Antibody variants against a Streptomycetaceae UPF0033 domain-containing protein

The binder, an antibody Fv, covers a surface of helices and loops on a UPF0033 domain-containing protein from Streptomycetaceae. The patch mixes small and medium nonpolar side chains with acidic groups and a few aromatic rings. All structures and binding outcomes here come from computation, and none has been measured.

Target: MTAAGEADITVDGTGLLCVTLLLGLRAAIEDAAPGTHVHVMATDPAAPLDLPAWCHMTGHHYLGPVPNTAEPPVYALRLTTDARPTHPDAPWHTTEPSAGRREFT

Starting design: VH: EVQLVQSGAEVKKPGSSVKVSCKASGGSFIIFFFSWVRQAPGQGLEWMGAISPLFGKANYAQKFQGRVTITADESTSTAYMELSSLRSEDTAVYYCARARGFYSALTYWGQGTLVTVSS VL: NFMLTQPHSVSESPGKTVTISCTRSSGSIAKYYAQWYQQRPGSAPTTVIYENSKRPSGVPDRFSGSIDSSSNSASLTISGLKTEDEADYYCQSVDTSRLARVFGGGTKLTVL

This is the structural model for those sequences.
Amino acid sequence: MTAAGEADITVDGTGLLCVTLLLGLRAAIEDAAPGTHVHVMATDPAAPLDLPAWCHMTGHHYLGPVPNTAEPPVYALRLTTDARPTHPDAPWHTTEPSAGRREFT
Amino acid sequence: EVQLVQSGAEVKKPGSSVKVSCKASGGSFIIFFFSWVRQAPGQGLEWMGAISPLFGKANYAQKFQGRVTITADESTSTAYMELSSLRSEDTAVYYCARARGFYSALTYWGQGTLVTVSS
Amino acid sequence: NFMLTQPHSVSESPGKTVTISCTRSSGSIAKYYAQWYQQRPGSAPTTVIYENSKRPSGVPDRFSGSIDSSSNSASLTISGLKTEDEADYYCQSVDTSRLARVFGGGTKLTVL
């Protein structure tokens, strides 16, 4: 399956837990345009749970695992126009004021 | 306001099953992870399992494998925990609790549901 | 599988400082976020420290959390103790191989 296509940006999250991986992902896409295809290399067993949830929260389009990738697994997403950025040190907290209070602030 | 409201207390006989509900309000349901945590009288917190409604998949603590089923109903924003083959040791308060991601804290907790198992 | 070991109880006088330890038996505690929960009798737990050392809104700054890699432990420190701090305190870590959460055994804090 080629749901992800070719990547415009590749984020190397090999050996990282999702908490650190998501901070790196935020930084890597900070200035990227909507429609950008992003591949995330991830070895954390939580990645196939946290990546879709993070995409749903931010508004980016999760495309799923890239076929024939396992060493490391690769997951794809596409950046969207109305996505909400996350804080540089809090991957599960968006910066949008109207999104309500952050869970812990 | 984010709230997790659980179903009421239950008294059960040994060998039966119980299903506790946890209705979430005040936020998106599908993007969170919902854990079930129990606490026997005078004892500590014990994680039983969790579900990601977005992914539709539950994970269970080894101790409860085969006896617990955790589900979610997106249309009603409700998570469920069913524990079967009840024994007196299952007498406890059962909490649901919500986290944003696997590594995140359980930020919001339901009020708890007392399940008493007695003959 | 691993355990999180906490002292069963601690006590200290109002105005003083207490530290509650949480030692992880295998795997590095520093690699995973440690969380701390407070539970008063008859109530559900609430979060007092998340992501090792961060405080939720509304939690006083006299609560702090830290990690010590050499002892493989997390610590909750409460300074300026108040009688309202009397509660049970639980630490929590994760087992990534099982996608599971693990609680410590809990510590009863008494403020004398």

Binder residues are marked heavy or light, and unmarked residues belong to the target. Numbering is sequential along each chain. Each candidate is compared with the current lead, initially the starting design.

Candidate 1 pairs heavy R98N and heavy G101L in CDR-H3. The arginine has no steady target contact, and the glycine only grazes D50 and W92. Should this variant bind worse than the current lead?

Result: No, it is predicted to bind about the same, and the lead stays. The leucine packs against D50 and W92, while light E51 gains packing and a hydrogen bond with W92. These added contacts bring the pair no net benefit.

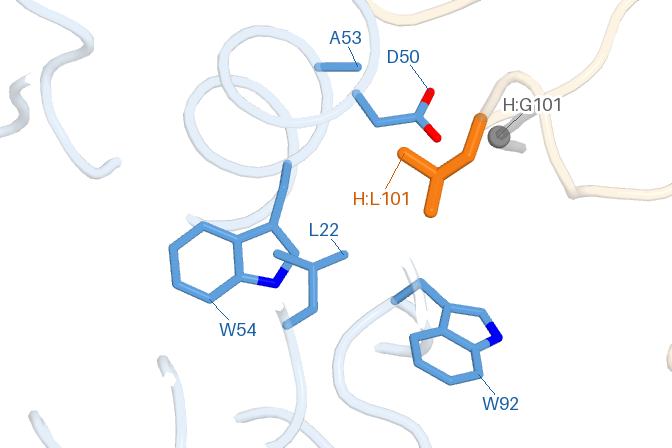
Heavy G101L, with the old side chain gray, the new one orange, and target residues including D50 and W92 blue. In every panel, a dashed line is a polar contact in that particular model; the discussion ignores those that don't recur across predictions.

Candidate 2 makes light P56A, at a CDR-L2 proline with no lasting hold on the target. How does predicted affinity change?

Result: Predicted affinity holds steady, and the edit is set aside. Alanine makes no steady contact either, which probably explains the indifference.

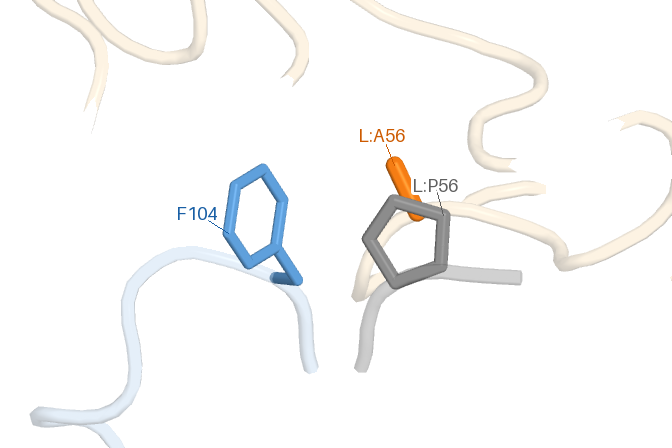
Light P56A, shown with target F104.

Candidate 3 carries light Y32I, replacing a CDR-L1 tyrosine that rests against L17. Does this strengthen the binder's hold?

Result: No, predicted binding stays roughly where it was, so the lead is unchanged. Isoleucine still meets L17, which gains light T96 as a partner and loses light K31. This contact apparently does not require a ring.

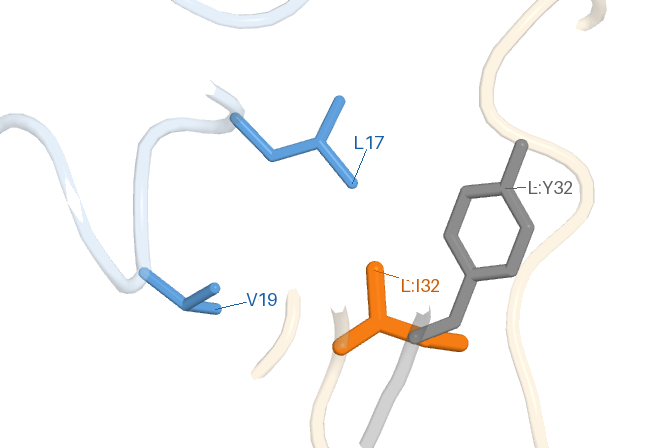
Light Y32I, shown with target L17 and V19.

Candidate 4 combines heavy F102N and light L99Y. The CDR-H3 phenylalanine lies against A46 and hydrogen-bonds through its backbone to D50, while the CDR-L3 leucine covers P45, A46 and L49. What do these edits do to affinity?

Result: They sharply reduce predicted affinity and are dropped. The variant cannot be placed reliably on the target. A polar amide and a bulky phenol may suit this nonpolar patch poorly, but their effects cannot be separated.

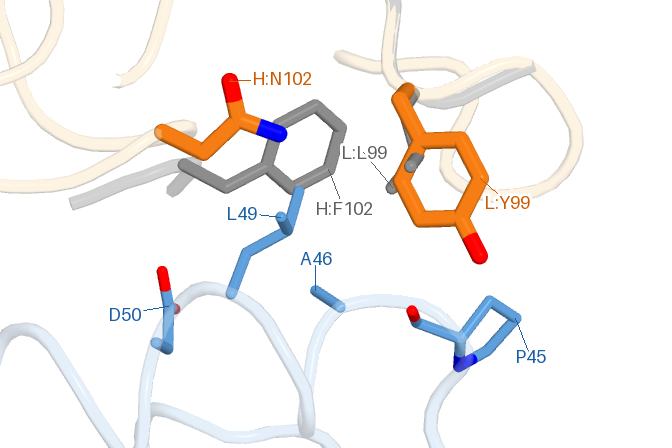
Heavy F102N and light L99Y laid onto the earlier design's pose, with target P45, A46, L49 and D50.

Candidate 5 introduces heavy F32H and heavy T107L. The CDR-H1 phenylalanine brushes E103, and the CDR-H3 threonine has no consistent target partner. Is binding predicted to drop?

Result: Yes, it is predicted to drop steeply, and neither edit is kept. No dependable bound arrangement emerges. The sparse original contacts do not explain so large a loss, though altered loop shape might.

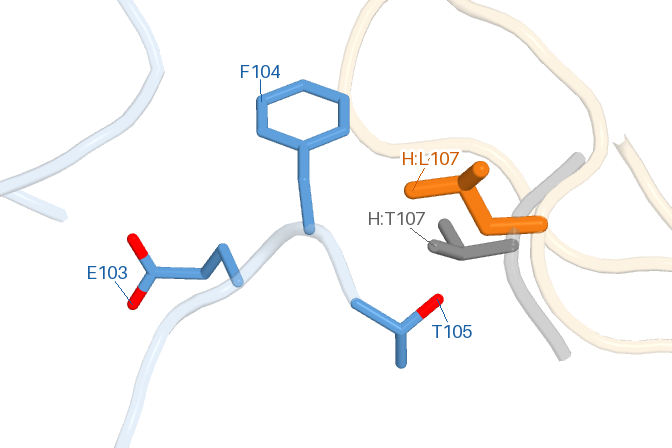
Heavy T107L, shown with target E103, F104 and T105.

Candidate 6 joins heavy Y108A with light T96F. The CDR-H3 tyrosine makes no regular target contact, and the CDR-L3 threonine just reaches P45. Should this variant bind worse than the current lead?

Result: Yes, it is predicted to bind far worse and is discarded. Its position on the target is uncertain. Losing the tyrosine could remove internal support, or the phenylalanine could crowd P45.

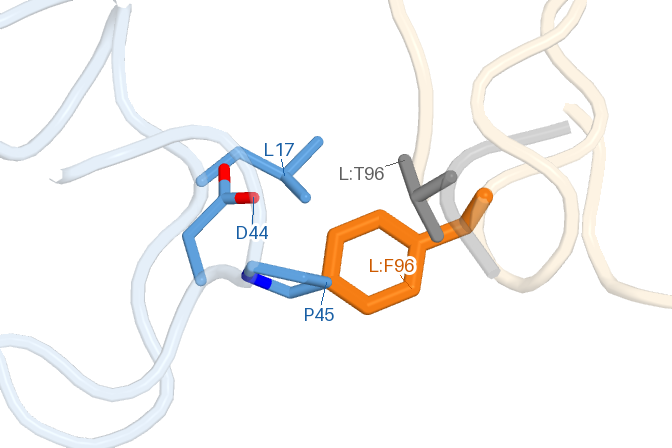
Light T96F, shown with target L17, D44 and P45.

Candidate 7 makes heavy I31H and heavy T107D. The CDR-H1 isoleucine leans on H56, while the threonine lacks a steady contact. What happens to predicted affinity?

Result: Predicted affinity rises greatly, and this becomes the current lead. The histidine spans A53, H56 and M57, while the aspartate has no steady target partner. Heavy R100 adds contact with H93, and heavy Y103 loses V19. Broader coverage of the helix may help, as may an indirect effect of the aspartate on CDR-H3, but neither edit is tested alone.

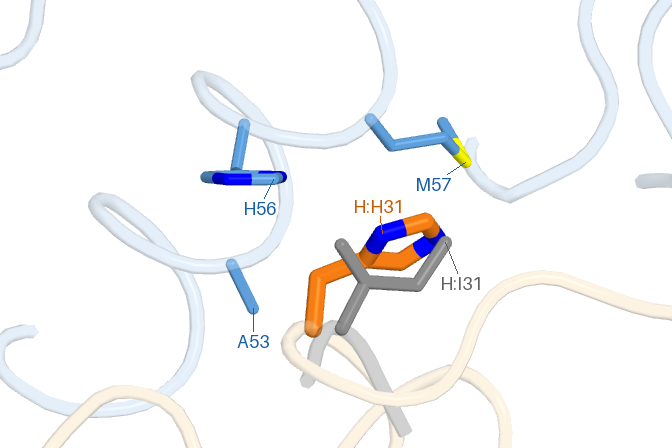
Heavy I31H, shown with target A53, H56 and M57.

Candidate 8 carries heavy R100L. This CDR-H3 arginine lies along W92 and H93 and hydrogen-bonds to the W92 backbone. Does the edit tighten binding?

Result: No, predicted binding gets weaker, and the lead stands. Leucine contacts M57 and W92, but its side chain cannot form the hydrogen bond. The binder shifts: heavy Y103 regains V19, heavy I30 loses H56, and heavy H31 loses A53 and M57. In this lead, the arginine seems to help position the binder.

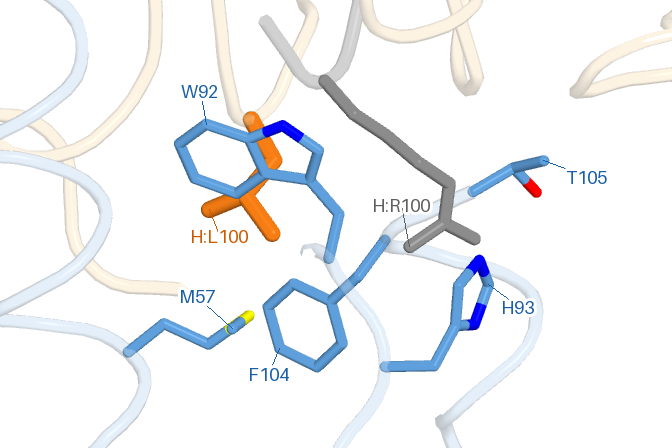
Heavy R100L, shown with target M57, W92 and H93.

Candidate 9 makes heavy R100Q, replacing the same arginine at W92 and H93. What does this do to affinity?

Result: It reduces predicted affinity severely and is not retained. The modelled complex is too uncertain to assign contacts. Glutamine may offer neither arginine's reach and charge nor leucine's nonpolar surface.

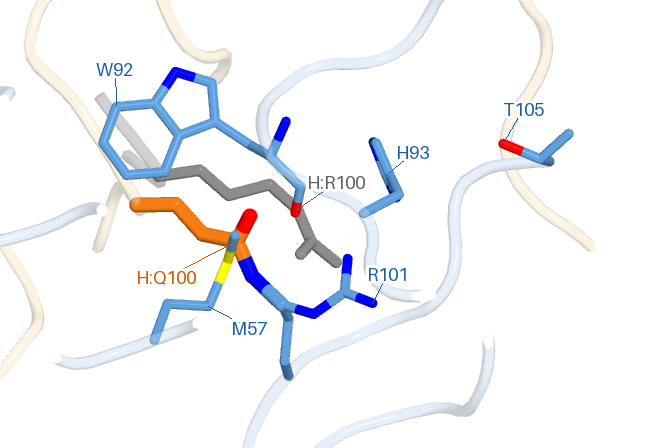
Heavy R100Q, shown with target M57, W92 and H93.

Candidate 10 combines heavy H31N and heavy R100L, replacing the histidine on A53, H56 and M57 and the arginine on W92 and H93. With both introduced, is binding predicted to drop?

Result: Yes, it is predicted to drop, so candidate 7 remains the lead. Asparagine hydrogen-bonds to H56, leucine meets W92, and the binder again shifts. The new bond apparently cannot make up for reduced packing and the lost bond to W92.

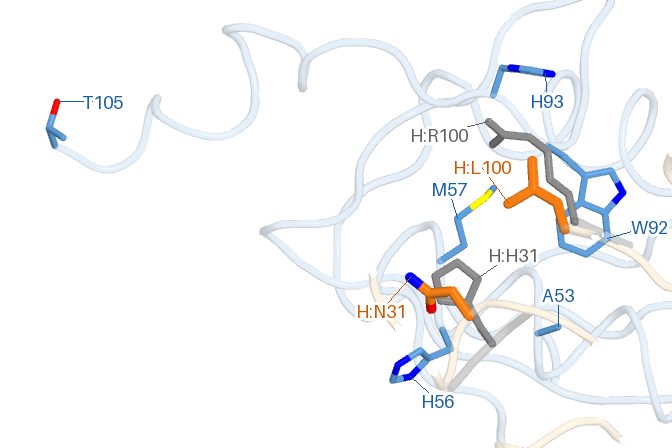
Heavy H31N and heavy R100L, shown with target A53, H56, M57, W92 and H93.

Candidate 11 carries heavy F55V, at a CDR-H2 phenylalanine that sits against L49 and P52. Should it bind worse than the current lead?

Result: No, it is predicted to bind far better and becomes the lead. Valine touches the same residues, so the contacts alone do not explain the gain. A compact, branched side chain may fit this helix surface more comfortably than a large ring.

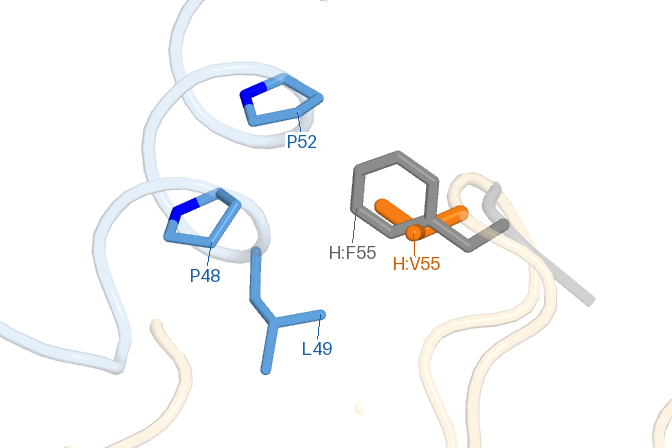
Heavy F55V, shown with target P48, L49 and P52.

Candidate 12 brings together heavy H31I, heavy R100L, heavy Y103H and light Y33F. In the current lead, heavy H31 contacts H56 and M57, with a hydrogen bond to H56, and heavy R100 holds W92 and H93 as before. Heavy Y103 rests on A46, and light Y33 on V19. How does predicted affinity respond?

Result: Predicted affinity rises, and all four edits enter the lead. Heavy I31 covers A53, H56 and M57, heavy L100 meets W92, and light F33 keeps V19. Heavy H103 packs against L17 and V19 and hydrogen-bonds to D44. Meanwhile heavy F33 loses A53, heavy F102 loses L49, and light K54 loses its hydrogen bond to the D89 backbone.

The new histidine, a ring that can also donate a hydrogen bond, plausibly suits an acid beside nonpolar residues. No single edit can take the credit, however, and heavy R100L may be either helpful here or outweighed by the others.

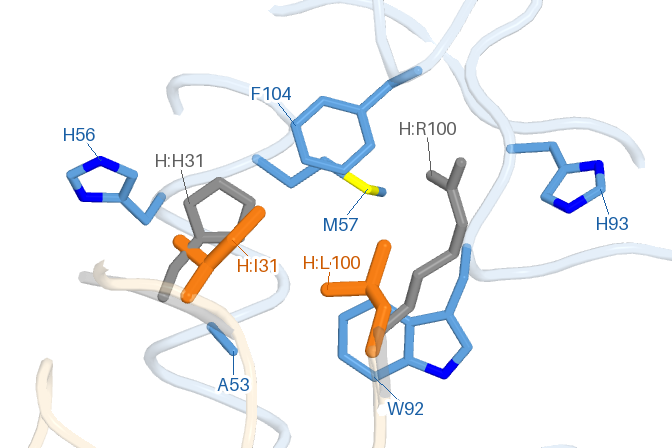
Heavy H31I and heavy R100L, shown with target A53, H56, M57, W92 and H93.

Candidate 13 makes light S97K, at a CDR-L3 serine that skims P45. Does it strengthen the hold on the target?

Result: No, predicted binding stays about level, and the serine is retained. Lysine also only skims P45, so its charge probably finds little to engage.

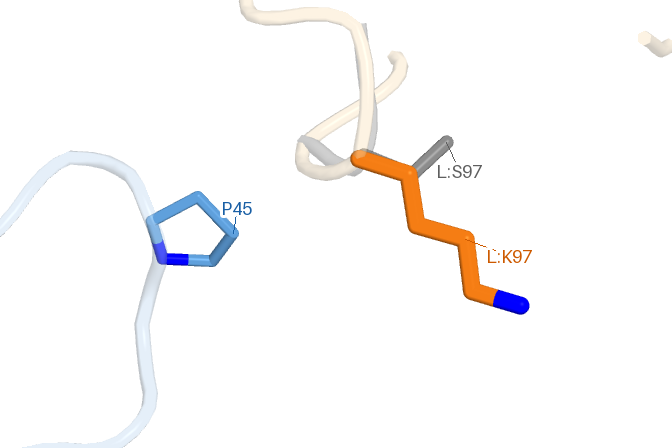
Light S97K, shown with target P45.

Candidate 14 pairs heavy V55A with light F33G. The valine contacts L49 and P52, and the CDR-L1 phenylalanine contacts V19. What is the effect on affinity?

Result: Predicted affinity is reduced, and the lead stays. Alanine scarcely reaches L49, glycine has no steady contact, and heavy H103 loses V19, although light K54 recovers its bond to the D89 backbone. Lost nonpolar packing at either or both sites is the likely cost.

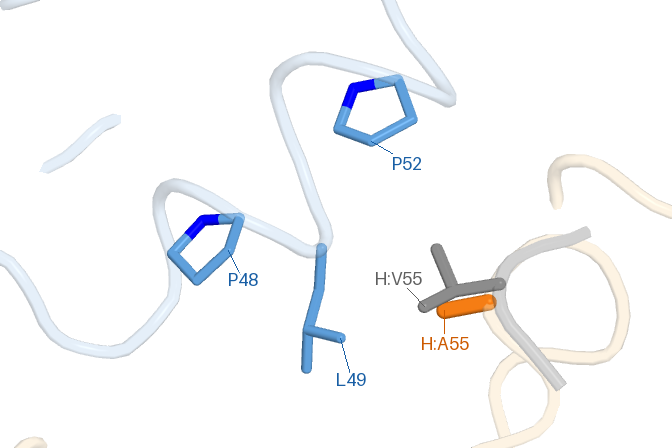
Heavy V55A, shown with target P48, L49 and P52.

Candidate 15 introduces heavy G27N, at a CDR-H1 glycine without a persistent target contact. Is binding predicted to drop?

Result: No, it is predicted to stay level, and the edit is not carried forward. Asparagine finds no steady partner either, suggesting a peripheral position.

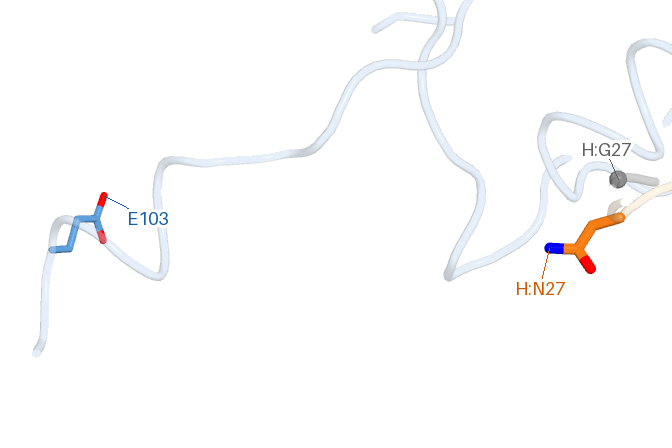
Heavy G27N, shown with target E103.

Candidate 16 makes heavy G101L alone, at the glycine that lightly touches D50 and W92. Should this variant bind worse than the current lead?

Result: Yes, it is predicted to bind far worse, so glycine stays. Leucine presses against D50 and W92, and light F33 and light E51 gain contact with W92, the latter with a hydrogen bond. However, heavy L54 loses A53 and heavy K57 loses L49, suggesting that the bulk eases CDR-H2 away from the helix. The same edit accompanies heavy R98N without net loss in candidate 1, so its cost appears to depend on the surrounding sequence.

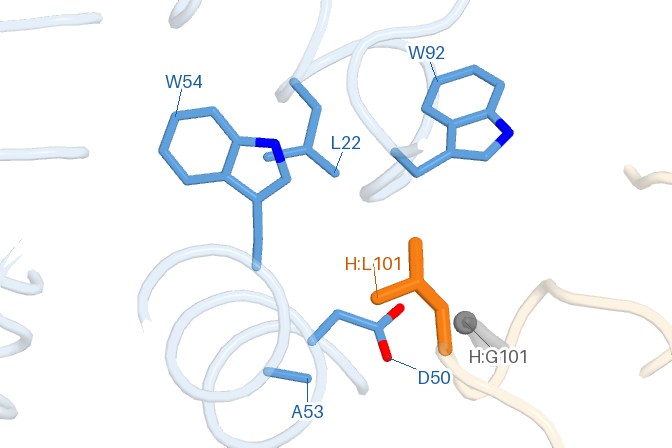
Heavy G101L, shown with target D50, A53 and W92.

The best design overall is candidate 12, which has a confidently modelled interface and is predicted to bind far better than the start. Its net edits are heavy F55V, heavy R100L, heavy Y103H, heavy T107D and light Y33F.

Final design: VH: EVQLVQSGAEVKKPGSSVKVSCKASGGSFIIFFFSWVRQAPGQGLEWMGAISPLVGKANYAQKFQGRVTITADESTSTAYMELSSLRSEDTAVYYCARALGFHSALDYWGQGTLVTVSS VL: NFMLTQPHSVSESPGKTVTISCTRSSGSIAKYFAQWYQQRPGSAPTTVIYENSKRPSGVPDRFSGSIDSSSNSASLTISGLKTEDEADYYCQSVDTSRLARVFGGGTKLTVL

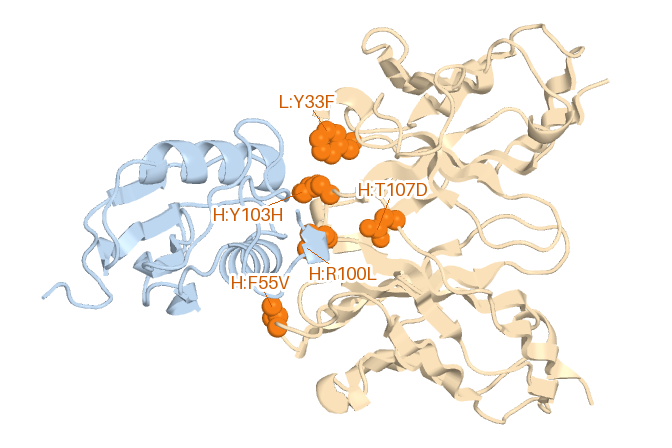
The whole final complex, with the target pale blue, the binder pale orange, and side chains that differ from the start as orange spheres.

Against this target, the predictions favor closely fitted nonpolar side chains with a few hydrogen bonds to acidic groups. Along the helix from L49 to M57, the interface rests on heavy I30, heavy I31, heavy F33, heavy L54, heavy V55 and heavy K57. The clearest preference is for compact valine over phenylalanine at heavy 55. Both isoleucine and histidine at heavy 31 appear in improved designs, as does aspartate at heavy 107, outside the direct contacts.

Elsewhere, the favored design sets heavy F102 on A46 with its backbone bonded to D50, and light L99 across P45, A46 and L49. It offers D44 a hydrogen-bonding ring at heavy 103, covers V19 with an aromatic at light 33, and meets L17 with light 32, where tyrosine or isoleucine serves. W92 takes arginine or leucine at heavy 100, depending on the other edits.

The predictions argue against glutamine at heavy 100 and, in the final design, leucine at heavy 101. They also disfavor trimming heavy 55 and light 33 together, and the pairs heavy F102N with light L99Y, heavy F32H with heavy T107L, and heavy Y108A with light T96F. Extra contacts alone do not ensure higher predicted affinity, so each side chain is best judged by how it fits the rest of the interface.